# Minibinder mutants against a DUF1508 protein

The target is a DUF1508 domain-containing protein from Roseobacteraceae.

Target sequence: MDGAAKVVDSSLSQAVYVDGFVFDVFIYRLDGDATWTLEVVDEVGGAHIWTTDFASDLDALAAAQTAIRKVGPVAFMSDDGEPTAS

Starting binder: QPESAAARLERWLREQERILGPRRAARLARGIREVYDREMEEFLRRLEEKGEPTEEEERELEEYEEFLLVLFVFIRDTYRRNLAAQ

Here is the predicted structure of the unmutated complex.
Amino acid sequence: MDGAAKVVDSSLSQAVYVDGFVFDVFIYRLDGDATWTLEVVDEVGGAHIWTTDFASDLDALAAAQTAIRKVGPVAFMSDDGEPTAS
Amino acid sequence: QPESAAARLERWLREQERILGPRRAARLARGIREVYDREMEEFLRRLEEKGEPTEEEERELEEYEEFLLVLFVFIRDTYRRNLAAQ
């Protein structure tokens, strides 16, 4: 039964604020997986999903914060959302 | 054999990806997931208040879980599908 696999949300999932912009950080995995998926939804409705998995939810959160700050929140919200892919 | 509702959802999401592009389709899928998350939480709350679920209610819960799994995989794999094609 496909329903046996459940989505587990990390308690580190949270809103992150950078320069007055809000980013909803979602960190989640399937029950039983060893790694976490990182998704960030920006204020203008863009979904940014990393192609790499993270060994810990702390690493995922740090990667989201780093990417938003390094790129800059305005540039991050453009169509260049994923930090390493187009 | 009729196609399951979850399989129809997956096919529809892949069509939206073709029409809208991967970023917008992932955002659409996130929005749909949030609706089903809310509906399932409300459904579970009602079951807790009344006690034992009926067979129909058990099927409905399984359907929610199947839909959430389809949405999870679709969102998680968005850019991974594109990377594999490169």
């Amino acid at each position: 039964m496909d329903g046996a696999a459940k989505v587990v949300d990390s308690s580190l999932s949270q809103a992150v604020y950078v320069d007055g912009f809000v980013f909803d950080v979602f960190i989640y995995r399937l029950d039983g997986d060893a790694t976490w998926t990182l998704e960030v939804v920006d204020e203008v409705g863009g979904a940014h999903i990393w192609t790499t998995d993270f060994a810990s939810d702390l690493d995922a959160l740090a990667a989201a914060q780093t990417a938003i700050r390094k790129v800059g929140p305005v540039a991050f919200m453009s169509d260049d959302g994923e930090p390493t892919a187009s | 054999q009729p196609e399951s509702a979850a399989a129809r959802l997956e096919r529809w999401l892949r069509e939206q990806e073709r029409i809208l592009g991967p970023r917008r389709a992932a955002r659409l899928a996130r929005g749909i997931r949030e609706v089903y998350d809310r509906e399932m939480e409300e459904f579970l709350r009602r079951l807790e208040e009344k006690g034992e679920p009926t067979e129909e209610e058990e099927r409905e819960l399984e359907e929610y879980e199947e839909f959430l799994l389809v949405l999870f995989v679709f969102i998680r794999d968005t850019y991974r599908r594109n990377l594999a094609a490169q």

All structures and changes in binding here come from computation, not experiment.

## 1. Glutamate 65 to arginine

In the starting binder, the first template, Glu65 of helix 3 only grazes target Lys6. The arginine mutant comes out behind in the prediction. It has no reliable pose, though repulsion from the lysine is a plausible cause.

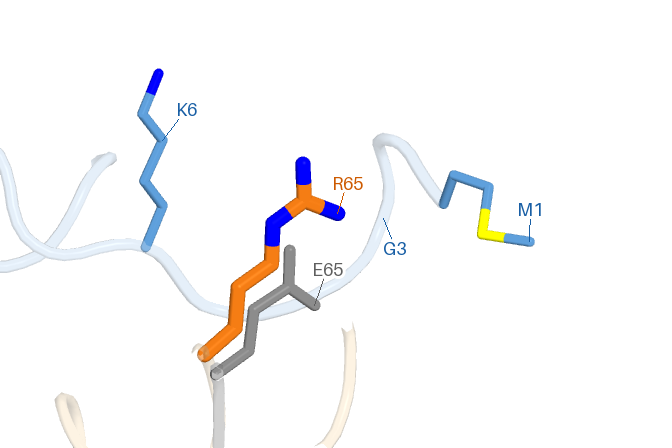
Glutamate 65 (gray) to arginine (orange), with target Met1, Gly3 and Lys6 in blue. The close-ups each come from a single predicted structure, whose polar contacts are dashed; the description keeps to bonds found in a majority of the models.

## 2. Arginine 80 to glutamate

Binder Arg80, on helix 3, forms a salt bridge with target Asp53. Predicted affinity falls when its charge is reversed. The binder cannot be placed with confidence, perhaps because two acids would now face each other.

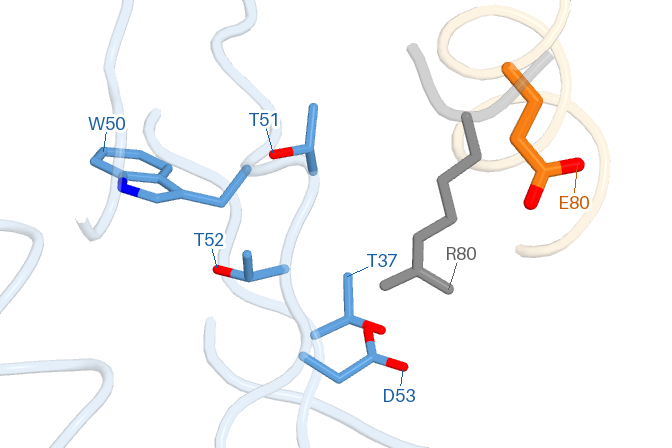
Arginine 80 to glutamate, with target Thr37, Trp50, Thr51, Thr52 and Asp53.

## 3. Arginine 27 to histidine

On the binder's helix 2, Arg27 lightly brushes target Gly45. Histidine is predicted to be harmful. The mutant's placement is uncertain, and so faint an original contact does not explain the loss.

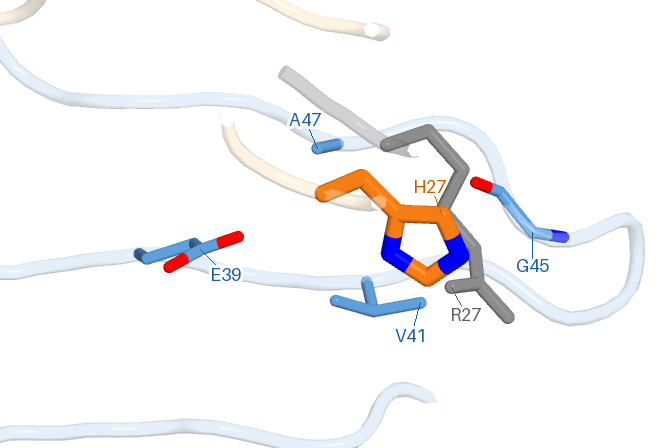
Arginine 27 to histidine, near target Glu39, Val41, Gly45 and Ala47.

## 4. Phenylalanine 72 to tyrosine

Binder Phe72, in the middle of helix 3, rests against the target's strand residues Val7 and Tyr28. With tyrosine, predicted affinity rises sharply, and this mutant becomes the template.

Tyr72 lies against the same two residues, so the contacts do not account for the gain. Its hydroxyl may suit a partly polar environment while the ring preserves the hydrophobic packing.

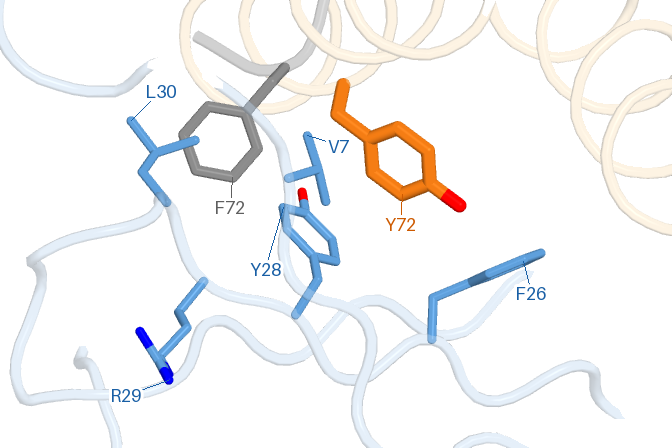
Phenylalanine 72 to tyrosine, among target Val7, Phe26, Tyr28, Arg29 and Leu30.

## 5. Arginine 80 to alanine

In this template, Arg80 pairs with target Asp53 and also hydrogen-bonds to the backbone of target Trp50. Alanine comes out far behind in the prediction, with no dependable pose. Since a neutral replacement and an acidic one both do poorly, arginine's own interactions probably matter.

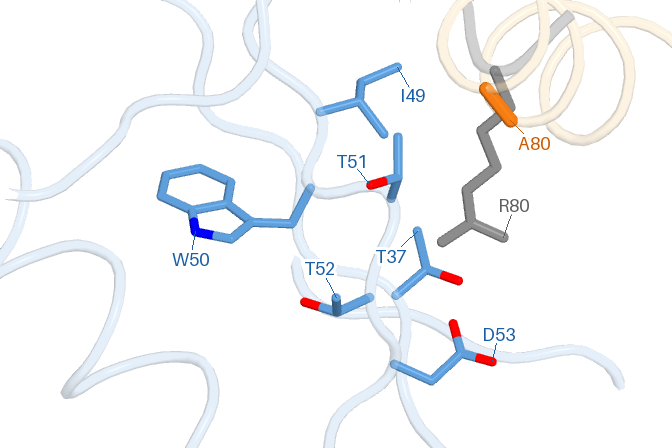
Arginine 80 to alanine, with target Thr37 and Ile49 through Asp53.

## 6. Valine 70 to lysine

Binder Val70 sits on helix 3 without any consistent target contact. The edit is predicted to be very harmful. No trustworthy complex emerges to show why, but valine may pack between the binder's own helices, where a charge would be costly to bury.

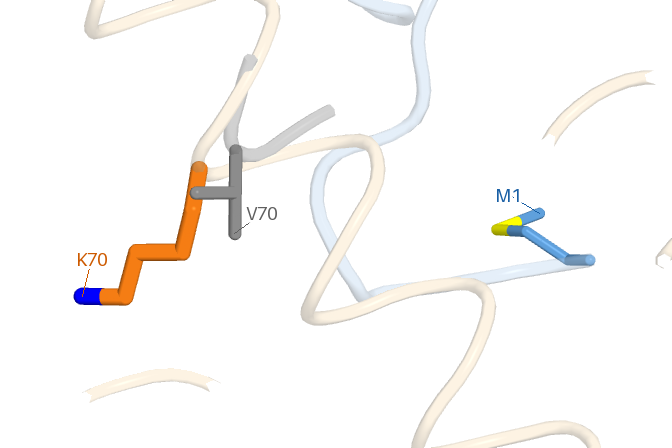
Valine 70 to lysine, with target Met1.

## 7. Arginine 33 to isoleucine

From helix 2, binder Arg33 makes a salt bridge to the target's strand residue Glu39. Isoleucine is predicted to be harmless but no real help, so the template keeps arginine.

Ile33 finds no lasting partner, and the binder shifts. Its Arg30 loses target Gly45 and Ala47, and its Arg80 loses the bond to target Trp50. In exchange, binder Arg23 and Arg27 settle against target His48 and Val41, respectively, and binder Arg24 hydrogen-bonds to the backbone of target Val44. These gains may offset the losses.

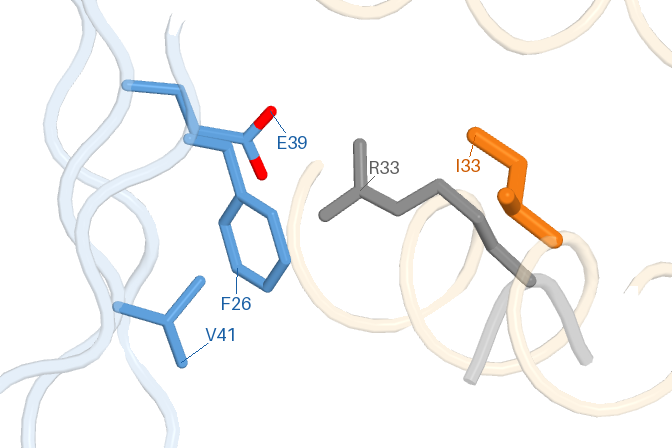
Arginine 33 to isoleucine, beside target Phe26, Glu39 and Val41.

## 8. Glutamine 86 to asparagine

Gln86, in the loop at the binder's C-terminus, just reaches target Glu82. Predicted affinity is about unchanged, and the template stays. The shorter Asn86 has no persistent target contact, suggesting that the original one contributes little.

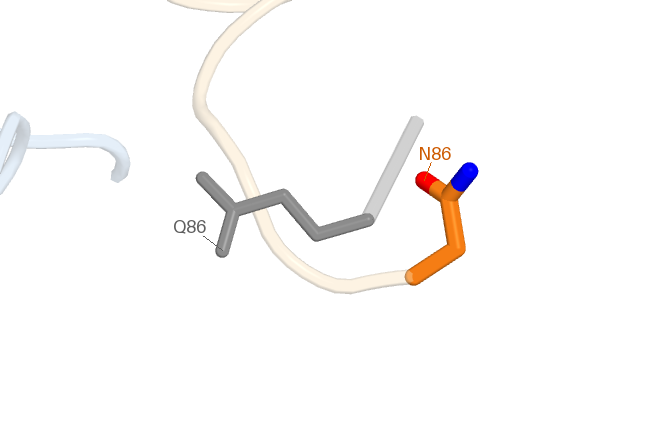
Glutamine 86 to asparagine, with the old binder overlaid on the new pose and no target residue close enough to draw.

## 9. Leucine 68 to lysine

Binder Leu68, on helix 3, makes only glancing contact with target Val7. Lysine comes out ahead in the prediction and joins Tyr72 in the template.

Lys68 lies against Val7 and forms a salt bridge with target Asp9. Residues two apart on a strand point the same way, so lysine can plausibly serve both, the valine with its hydrocarbon stem and the acid with its charged tip. Elsewhere, binder Arg33 gains packing against target Phe26, and binder Tyr72 gains a backbone hydrogen bond with target Tyr28.

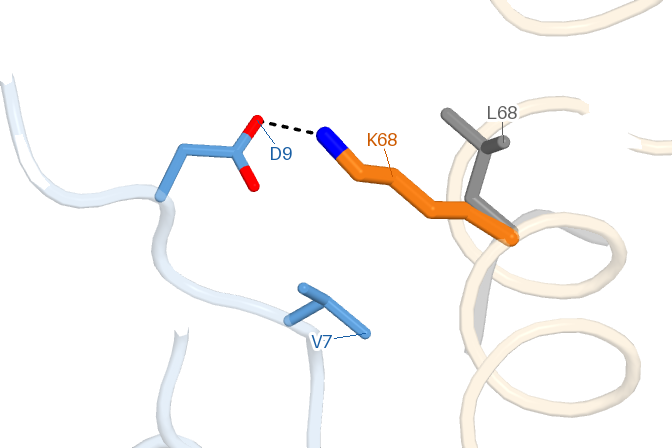
Leucine 68 to lysine, with target Val7 and Asp9.

## 10. Lysine 68 to isoleucine

The template's Lys68 engages both target Val7 and Asp9. Predicted affinity falls steeply with isoleucine.

Ile68 scarcely reaches Val7 and cannot pair with the acid, a likely reason for the drop. The contacts just gained by binder Arg33 and Tyr72 also disappear, as does a hydrogen bond from binder Arg27 to the backbone of target Gly45.

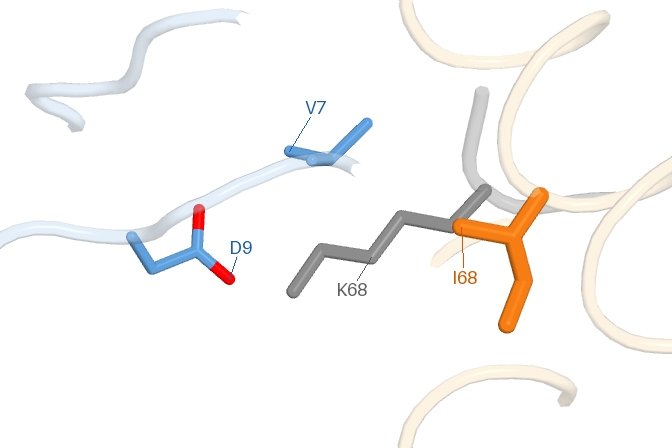
Lysine 68 to isoleucine, with target Val7 and Asp9.

## 11. Lysine 68 to tyrosine

An aromatic ring replaces the binder lysine that spans target Val7 and Asp9. In the prediction, this mutant comes out far behind. Its binding position is unresolved, but tyrosine lacks the positive charge and may be too bulky here.

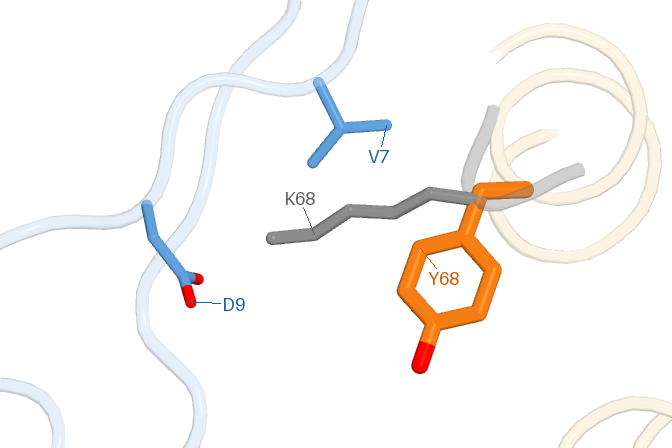
Lysine 68 to tyrosine, beside target Val7 and Asp9.

## 12. Arginine 33 to lysine

Binder Arg33 now leans on target Phe26 while pairing with target Glu39. Lysine is predicted to be strongly harmful, and no convincing pose is found.

Positive charge alone seems insufficient, and arginine's flat guanidinium group may fit the ring and the acid better. Isoleucine's earlier tolerance came in a different template, with a shifted pose.

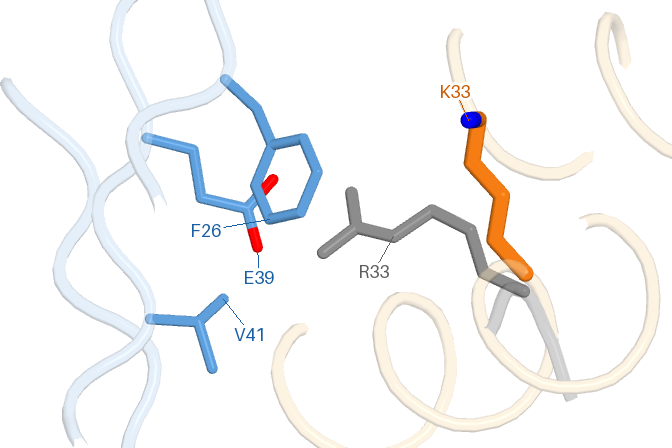
Arginine 33 to lysine, near target Phe26, Glu39 and Val41.

## 13. Asparagine 82 to tryptophan

Near the end of helix 3, binder Asn82 has no regular partner on the target. The edit is predicted to be helpful, and the template now carries Trp82 along with Lys68 and Tyr72. Trp82 rests against Asp80 in a target loop, probably because the broad indole ring covers surface that asparagine cannot reach.

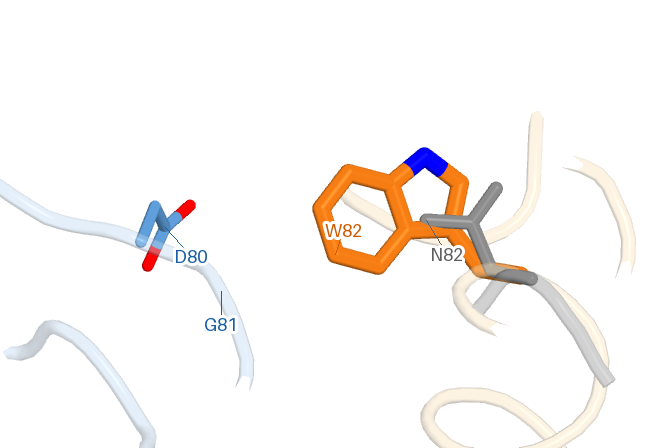
Asparagine 82 to tryptophan, with target Asp80 and Gly81.

## 14. Lysine 68 to isoleucine, with Trp82 present

In the updated template, Lys68 still contacts target Val7 and Asp9. Isoleucine again comes out far behind in the prediction.

Ile68 holds no stable target contact. Binder Arg33 and Tyr72 lose their packing against target Phe26, as does binder Arg23 against target Asp80. Trp82 apparently cannot make up for the missing lysine.

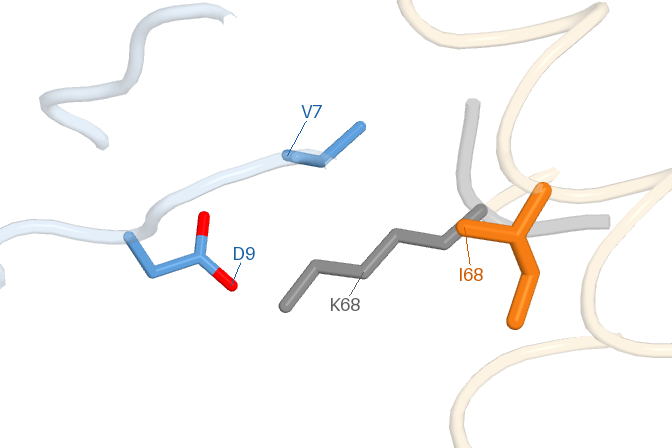
Lysine 68 to isoleucine, shown with target Val7 and Asp9.

## 15. Arginine 33 to alanine

This edit trims binder Arg33, the partner of target Phe26 and Glu39, to a methyl side chain. Predicted affinity falls.

Ala33 makes no sustained target contact. Binder Arg30 takes over both partners, and binder Glu34 also meets Phe26. However, Arg30 gives up target Gly45 and Ala47, and binder Leu69 loses target Val7, so the compensation appears incomplete.

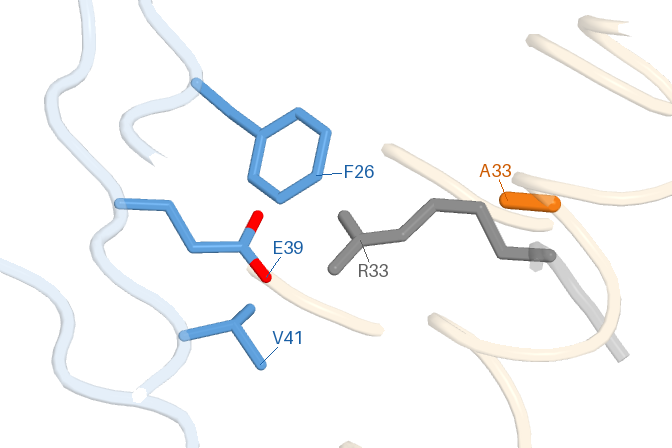
Arginine 33 to alanine, with target Phe26, Glu39 and Val41.

## 16. Tyrosine 79 to lysine

Binder Tyr79, on helix 3, nestles against target Ala47, His48, Ile49 and Gly81, and hydrogen-bonds to the target backbone at Gly81 and Glu82. Lysine is predicted to be harmful.

Lys79 keeps Ile49 and forms a salt bridge with target Asp80, plus a hydrogen bond to its backbone. These probably cannot replace a ring that ties a target strand to a loop.

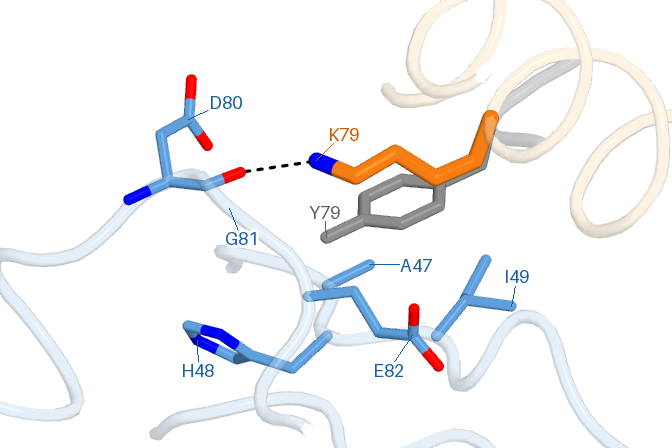
Tyrosine 79 to lysine, among target Ala47, His48, Ile49, Asp80, Gly81 and Glu82.

## 17. Lysine 68 to histidine

Histidine takes the place of binder Lys68, which lies along target Val7 and pairs with target Asp9. The mutant comes out behind in the prediction.

His68 keeps the packing and hydrogen-bonds to Asp9, while binder Val73 loses target Leu30. A mostly neutral histidine may only partly replace the salt bridge, which would fit a milder loss than with isoleucine or tyrosine.

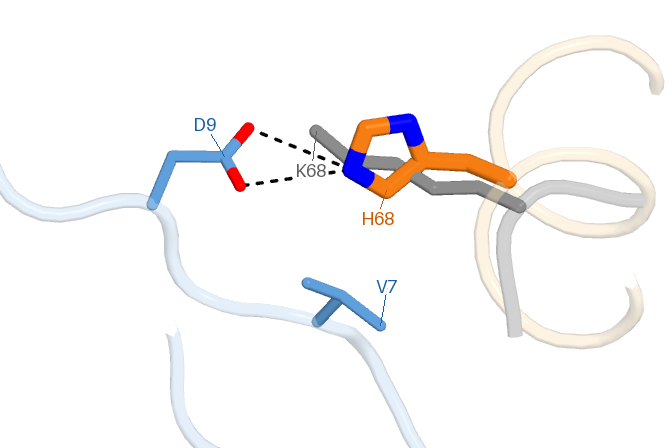
Lysine 68 to histidine, with target Val7 and Asp9.

## The best design and what the target wants

Mutant 13 is the best of the series and comes out far ahead of the start in the prediction, with a confidently modelled interface. It combines phenylalanine 72 to tyrosine, leucine 68 to lysine and asparagine 82 to tryptophan.

Final binder: QPESAAARLERWLREQERILGPRRAARLARGIREVYDREMEEFLRRLEEKGEPTEEEERELEEYEEFKLVLYVFIRDTYRRWLAAQ

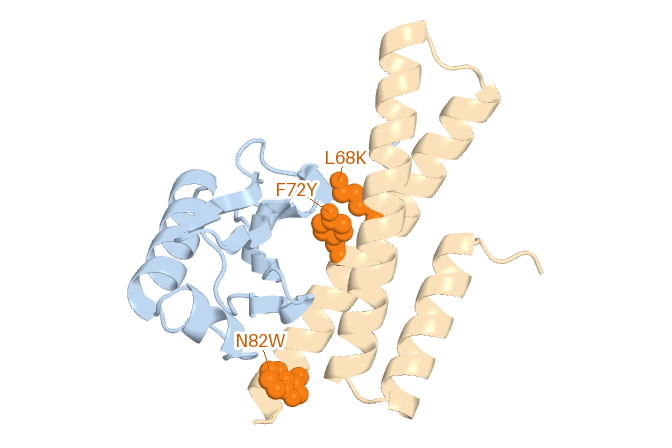
The final complex, with the target pale blue, the binder pale orange and side chains that differ from the start as orange spheres.

The predictions favor a binder whose helix 3 lays aromatic side chains on the target: Tyr72 over Val7, Phe26 and Tyr28, Tyr79 between the Ala47–Ile49 strand and the Gly81 loop, and Trp82 against Asp80. Binder Leu69, Val73, Arg76 and Leu83 fill out this face, and Arg23 and Arg30 add contacts from helix 2, though none of these is varied.

They also favor particular basic residues opposite the target's acids: Lys68 for Asp9, Arg33 for Glu39 and Arg80 for Asp53. They argue against replacing these, although isoleucine at 33 is tolerated in an earlier template. Extra positive charge is not favored everywhere, since arginine at binder position 65 and lysine at 70 or 79 all lower predicted affinity. Nor does sparse contact make a position safe to edit: binder Gln86 accepts asparagine, but the predictions prefer Arg27, Glu65 and Val70 to the replacements tried.